# Editing a nanobody against a Terribacillus acetyltransferase

The starting design is a nanobody modelled against a mostly helical surface of a GNAT acetyltransferase domain-containing protein from Terribacillus. Every structure and outcome here is a computational prediction, and none comes from an experiment.

Target sequence: MMTAGSNHIDEIACLLMEGFSGKFQSLKMPVHEQEIAFLCLAEHIVNYHSSNLVIKRDEIIQGLLFIKPKKWIGTELTKQLLKKLRFTAFLKTIAFFFFLDHRCNNNEMHIDILVVAASSRGKGIGAQLIQTVKSQVDAAQQLTLFVSADNNAARRLYEKQDFLVSRKGKSKTGGRFHGIKEWHFMEWRGDVHREKKI

Starting nanobody: QVQLQESGGGVVGPGGSLRLACAFSGRTISIKGSAWFRQTPGEERDFVAAIKRFTGKTSYGDFVEGRFTITRDNAKNTVNLQMNFLKPEDTADYYCAASNSGKFTDGAKYWGQGTQVTVSS

Folding the sequences together gives this model.
Amino acid sequence: MMTAGSNHIDEIACLLMEGFSGKFQSLKMPVHEQEIAFLCLAEHIVNYHSSNLVIKRDEIIQGLLFIKPKKWIGTELTKQLLKKLRFTAFLKTIAFFFFLDHRCNNNEMHIDILVVAASSRGKGIGAQLIQTVKSQVDAAQQLTLFVSADNNAARRLYEKQDFLVSRKGKSKTGGRFHGIKEWHFMEWRGDVHREKKI
Amino acid sequence: QVQLQESGGGVVGPGGSLRLACAFSGRTISIKGSAWFRQTPGEERDFVAAIKRFTGKTSYGDFVEGRFTITRDNAKNTVNLQMNFLKPEDTADYYCAASNSGKFTDGAKYWGQGTQVTVSS
Repeated sequence: MMTAGSNHIDEIACLLMEGFSGKFQSLKMPVHEQEIAFLCLAEHIVNYHSSNLVIKRDEIIQGLLFIKPKKWIGTELTKQLLKKLRFTAFLKTIAFFFFLDHRCNNNEMHIDILVVAASSRGKGIGAQLIQTVKSQVDAAQQLTLFVSADNNAARRLYEKQDFLVSRKGKSKTGGRFHGIKEWHFMEWRGDVHREKKI
Repeated sequence: QVQLQESGGGVVGPGGSLRLACAFSGRTISIKGSAWFRQTPGEERDFVAAIKRFTGKTSYGDFVEGRFTITRDNAKNTVNLQMNFLKPEDTADYYCAASNSGKFTDGAKYWGQGTQVTVSS
């Protein structure tokens, strides 16, 4: 378990692109524009050392979890994307990356990204990432996330990790621009009563 | 599956130049890096150059000595090797390679068919 840095940017970009490639197909975005978009996102993520968590084994990054930083500077990512992408690709990328933008409360840690390499699925990597982050949640805090209602594997993972649905929502556009018609907001609470009294 | 196809090999005099190209096709989503290797008969493959998929960072074998340049054309999904100041020692079969790890220390997962480069005096 480690924090990613600048020497991991290529691996993270690949992992992100693999994890979101199906949804980017619906946007009809050329592969080279997708590569630019995920490179920019990967570069941005590695700048937040306390917010990114990776599992690397045998020189392969198997999974990534990214907590939304308290001091999130999305305008820097937006500026890089605008500079490097054609305008239509930029608009598609912004719609996709920022559809479920969330403003965290002071007592909240928000999982913005959780991806597991396809070659490492079914090996408990997602659960390990979540369990590590749970150990960092104070008793007065909660851990939150969004999940697409039709992503059954992710929903089962979060349910097994004791997340509960607190809100549901639907896209007004039917998910035309980001592939998500319906989403769940899920929560896990740190608890001062979790037993340490053995 | 990923398919690799080399082109641009041929015969050239010492000091001459050649440009090799490698076209990628198939399921290229998991490829993290591309490389060129070379081989003379009866020897193991020697690392020539590599380029990372997203950042474009490059590395070269020591024998290259600044004479070769690897580049990637993301729009055309090709990787090129510009070879300048060719020496007779550069005579070999040149192979395009691709890696899921971005490293080539233990070889590569995907290989092309090879293209011959001959530098004759």

Residues are numbered sequentially along each chain, not by an antibody scheme.

In the nanobody's CDR2, F54 lies against the target's D10, A13, C14, M17, E35 and L39, with a backbone hydrogen bond to D10. T55 touches target I9 and D10, and hydrogen bonds to D10 through both backbone and side chain. K52 also rests against D10, while R53 and the framework's R72 form salt bridges with target E35.

In CDR1, I29 meets target M17 and K32 meets target C14. Framework A75 touches target H32, and K103 in CDR3 reaches E59 in a target loop.

Round 1. F54I is predicted to bind worse. The phenylalanine spans a patch that includes the target's nonpolar A13, C14, M17 and L39, whereas the isoleucine variant cannot be placed reliably. Isoleucine is hydrophobic too, so the ring's broad, flat shape probably matters. The starting design remains the running best.

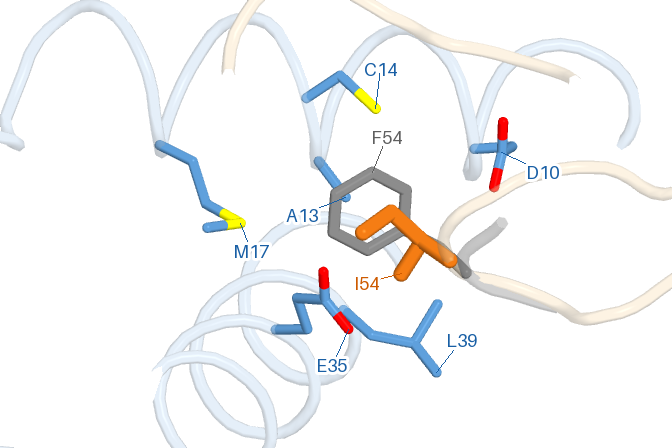
F54I beside target D10, A13, C14, M17, E35 and L39, with the old side chain in gray, the new one in orange and target residues in blue. Here and below, any dashes link polar atoms that lie close in one sampled model; only those that persist from model to model count as bonds in the text.

Round 2. With R53Y, predicted affinity falls sharply, and the replacement is dropped. The arginine pairs with target E35, but tyrosine has no positive charge to offer that carboxylate. The variant's position on the target is uncertain, so the lost salt bridge is only a likely explanation.

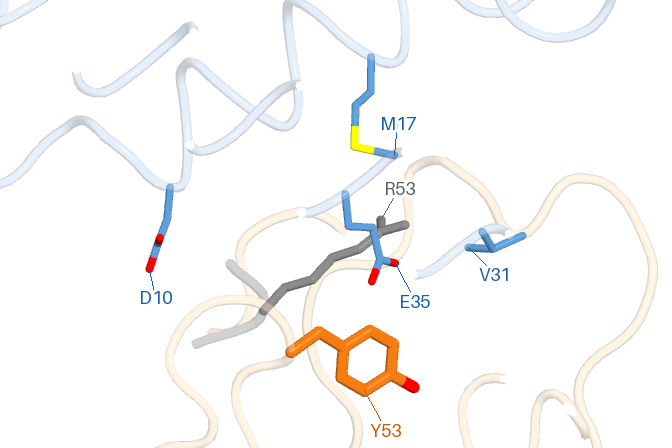
R53Y with target D10, M17, V31 and E35.

Round 3. K52Q+F54M comes out behind in the prediction and is set aside. Glutamine removes a positive charge beside the target's acidic D10, and methionine puts a flexible chain where the ring covers the nonpolar patch. Either could hurt, and no dependable binding mode emerges to show what the new side chains do.

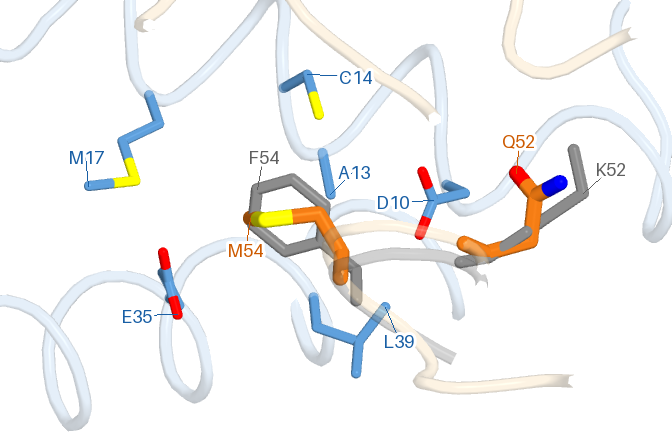
K52Q+F54M with target D10, A13, C14, M17, E35 and L39.

Round 4. S30A+T55L is predicted to be strongly deleterious, leaving the running best unchanged. S30 in CDR1 only grazes target C14 and E18, while T55 is hydrogen bonded to D10. The variant has no trustworthy placement. Trading threonine's hydroxyl for leucine's bulk is a plausible cause, though the alanine may contribute.

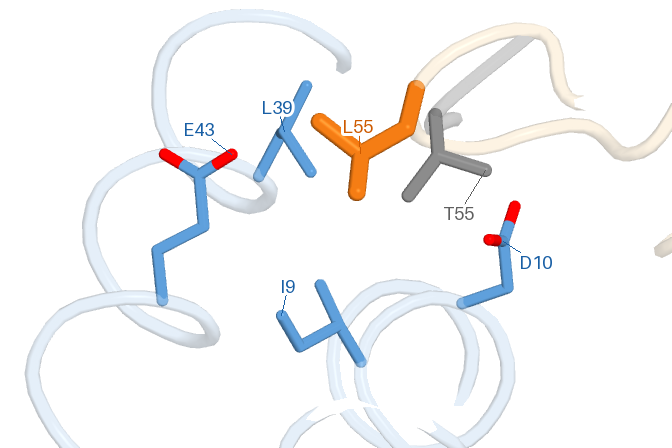
T55L, overlaid on the earlier design's pose, with target I9, D10, L39 and E43.

Round 5. T55I is predicted to bind much worse and is discarded. Isoleucine keeps threonine's branched shape and might seem a good neighbour for target I9, but it is larger and cannot hydrogen bond to D10 through its side chain. The model finds no convincing fit, which suggests that this position needs something small and polar.

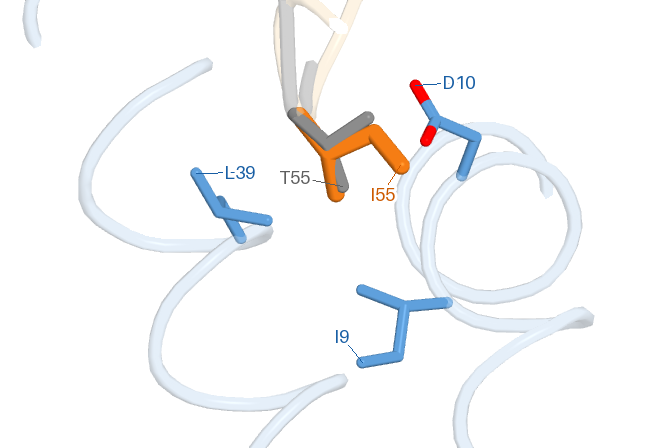
T55I, overlaid on the earlier design's pose, with target I9, D10 and L39.

Round 6. K32R is predicted to be neutral, so the lysine stays. Arginine preserves the contact with target C14 and adds a salt bridge to E11, while the nanobody's A75 loses touch with target H32. A new charge pair need not bring a net gain, perhaps because both partners must give up water to form it.

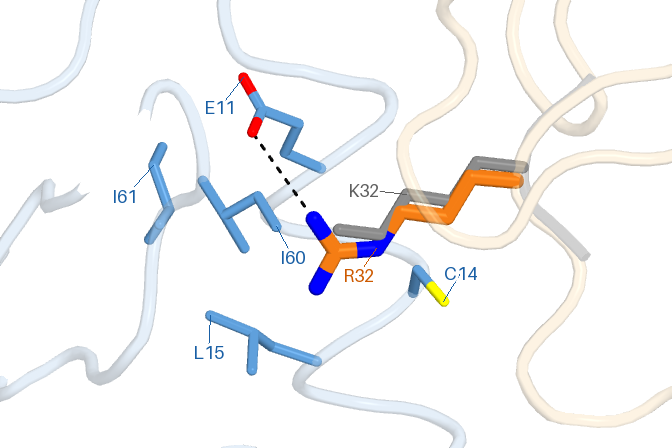
K32R with target E11, C14, L15, I60 and I61.

Round 7. Predicted affinity rises substantially with K32V+N100E, which becomes the running best. Where lysine touches only target C14, valine nestles against D10, E11 and C14. In CDR3, N100 has no consistent contact, and its glutamate successor just brushes target I60. Elsewhere, the nanobody's I29 gains target E18 and S101 gains E59, while A75 leaves H32. A compact side chain at position 32 may let the loops sit closer, but neither replacement is tested alone, so the credit belongs to the pair.

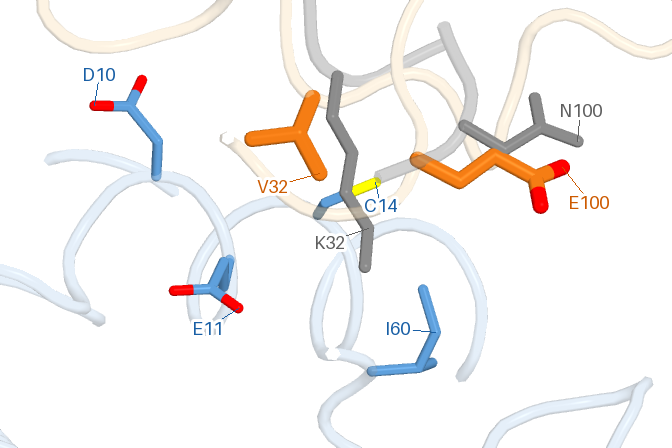
K32V+N100E with target D10, E11, C14 and I60.

Round 8. R53W+F54A comes out far behind the running best in the prediction and is not kept. Tryptophan cannot reproduce the salt bridge to target E35, and alanine leaves only a methyl group to cover the nonpolar patch. The model cannot settle on an arrangement, and the two losses cannot be separated.

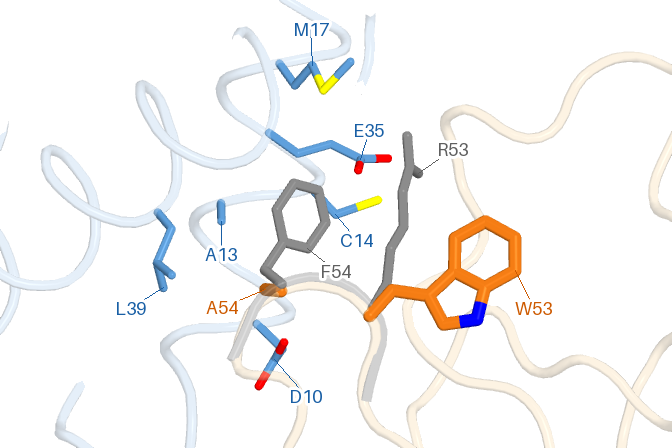
R53W+F54A, overlaid on the earlier design's pose, with target D10, A13, C14, M17, E35 and L39.

Round 9. F54S brings a large fall in predicted affinity, and the phenylalanine stays. The variant's placement is unreliable, but a small polar serine would presumably leave much of the surface around target M17 and L39 uncovered.

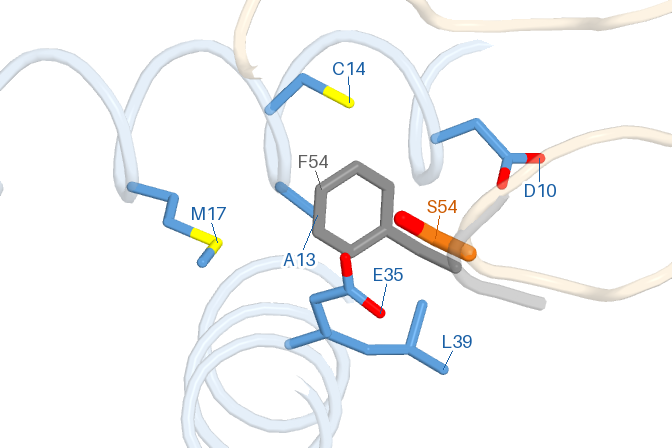
F54S with target D10, A13, C14, M17, E35 and L39.

Round 10. T55K is predicted to be highly deleterious and is dropped. A positive charge near target D10 sounds attractive, yet no credible complex emerges. Threonine hydrogen bonds at short range, and lysine's amine, at the end of a long chain, is probably poorly placed to take over.

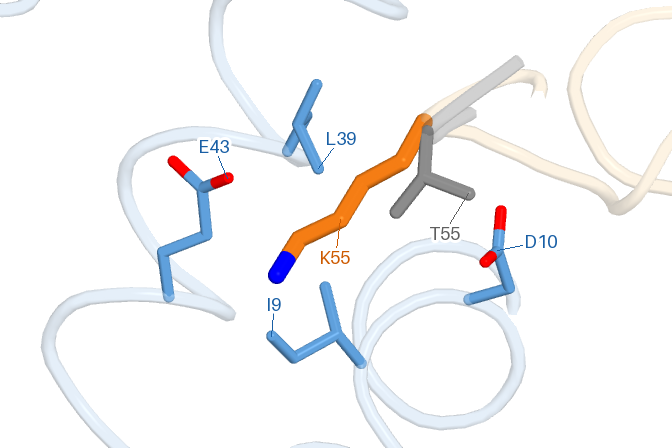
T55K, overlaid on the earlier design's pose, with target I9, D10, L39 and E43.

Round 11. F54D is predicted to bind far worse, so the running best stands. Aspartate gives up the ring's contacts and would put a negative charge near target D10 and E35. With no well-defined binding mode, repulsion is only a possibility, and uncharged serine also fares badly, so losing the ring may be enough.

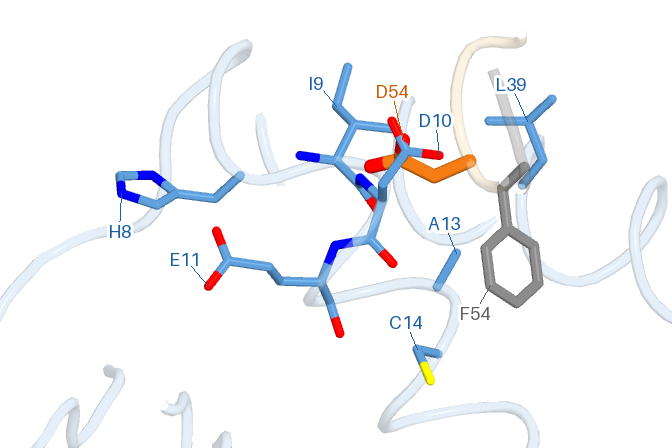
F54D, overlaid on the earlier design's pose, with target H8, I9, D10, E11, A13, C14 and L39.

Round 12. G107R is predicted to be beneficial and joins K32V+N100E in the running best. Neither glycine nor arginine makes a lasting contact with the target from this CDR3 position, so the contacts do not explain the gain. Arginine might restrict the loop's shape or complement the acidic site from a distance, but both ideas are speculative.

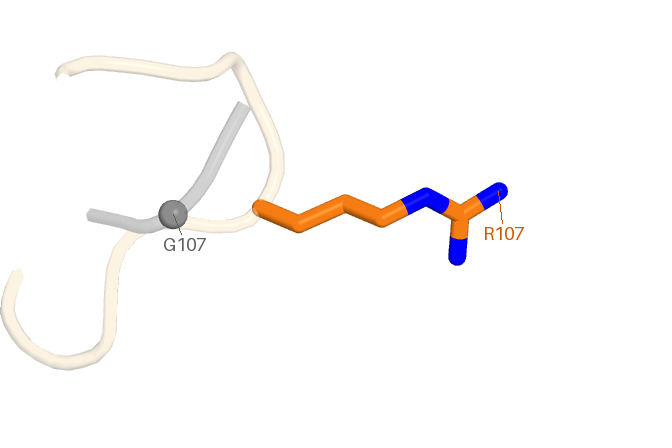
G107R, with the earlier binder overlaid on the variant's pose and no target residue near enough to draw.

Round 13. K103S+T105R leaves predicted affinity about the same and is not carried forward. In the running best, K103 lies against target E59 and forms a salt bridge with it, and serine gives up both interactions. Position 105 stays clear of the target as either threonine or arginine. The bridge may be dispensable, or the added arginine may offset its loss.

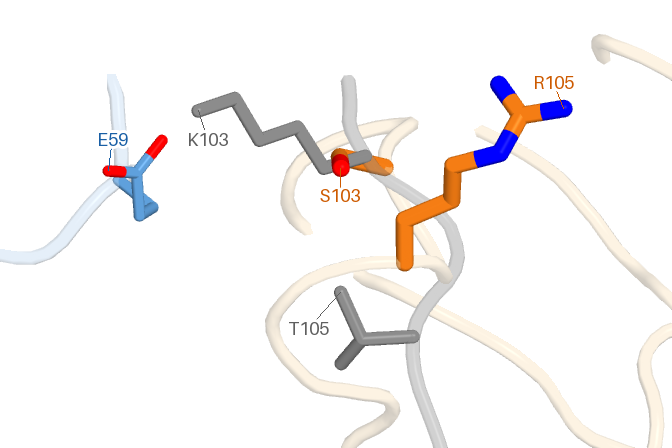
K103S+T105R with target E59.

Round 14. With I29T+T55V, predicted affinity falls steeply, and the pair is discarded. The nanobody's I29 rests against target M17 and E18, whereas threonine only skims C14 and E18. At position 55, valine keeps the contacts with target I9 and D10 and the backbone hydrogen bond, but loses the side-chain one. Valine is nearly threonine's shape, which fits a role for the hydroxyl, although the lost M17 contact could also be responsible.

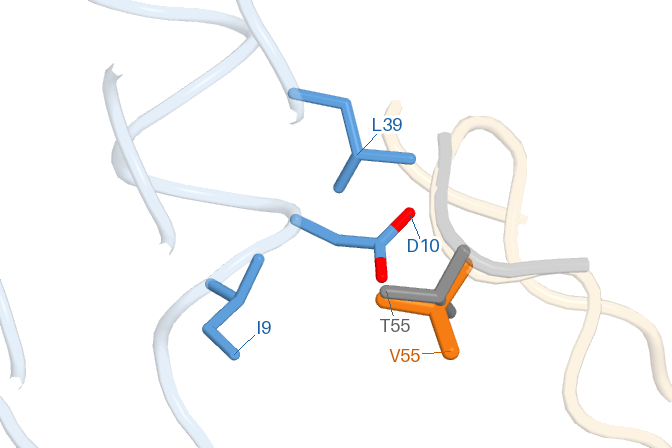
T55V with target I9, D10 and L39.

Round 15. F54K+S101A is predicted to be severely deleterious, and the running best holds. Lysine brings a charge to the largely nonpolar patch under the ring, while alanine trims the serine that touches target E59. The variant cannot be positioned with confidence. Earlier results make F54K the likelier cause, though this round does not isolate it.

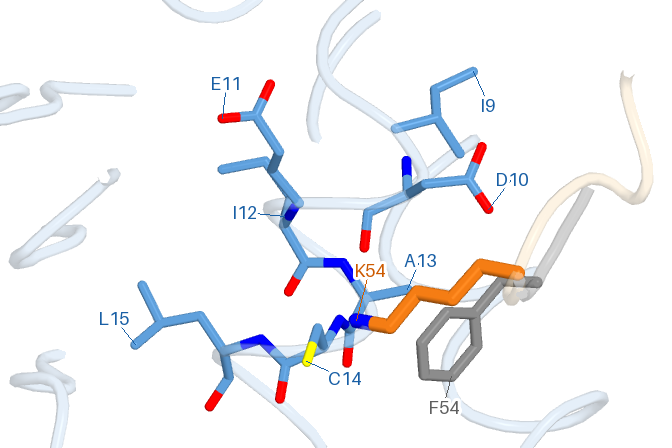
F54K, overlaid on the earlier design's pose, with target I9, D10, E11, I12, A13, C14 and L15.

The best design overall is K32V+N100E+G107R. It has a confidently modelled interface and is predicted to bind far better than the starting nanobody.

Final nanobody: QVQLQESGGGVVGPGGSLRLACAFSGRTISIVGSAWFRQTPGEERDFVAAIKRFTGKTSYGDFVEGRFTITRDNAKNTVNLQMNFLKPEDTADYYCAASESGKFTDRAKYWGQGTQVTVSS

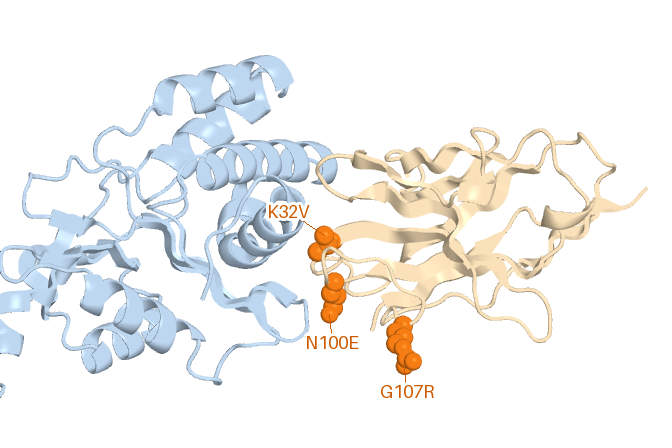
The final complex, with the target in pale blue, the nanobody in pale orange and the side chains that differ from the start as orange spheres.

What this target appears to want is a close fit to a nonpolar patch bordered by acidic residues, with CDR2 carrying the interface. The predictions favor phenylalanine at nanobody position 54, over target A13, C14, M17 and L39. They also favor threonine at 55, hydrogen bonding to target D10, and arginine at 53, sharing target E35 with the nanobody's R72. K52 and the hydrophobic I29 are reasonable to keep, though each is changed only as part of a pair.

The predicted gains lie outside CDR2, in a compact valine at 32 together with glutamate at 100, and in an arginine at 107 whose role is unexplained. The predictions argue against aliphatic, small or charged substitutes for F54, bulkier residues or loss of the hydroxyl at 55, and aromatic rings at 53. They also caution against choosing by charge alone, since neither the variant that gains a salt bridge to target E11 nor the one that loses a bridge to E59 shows a clear change in predicted affinity.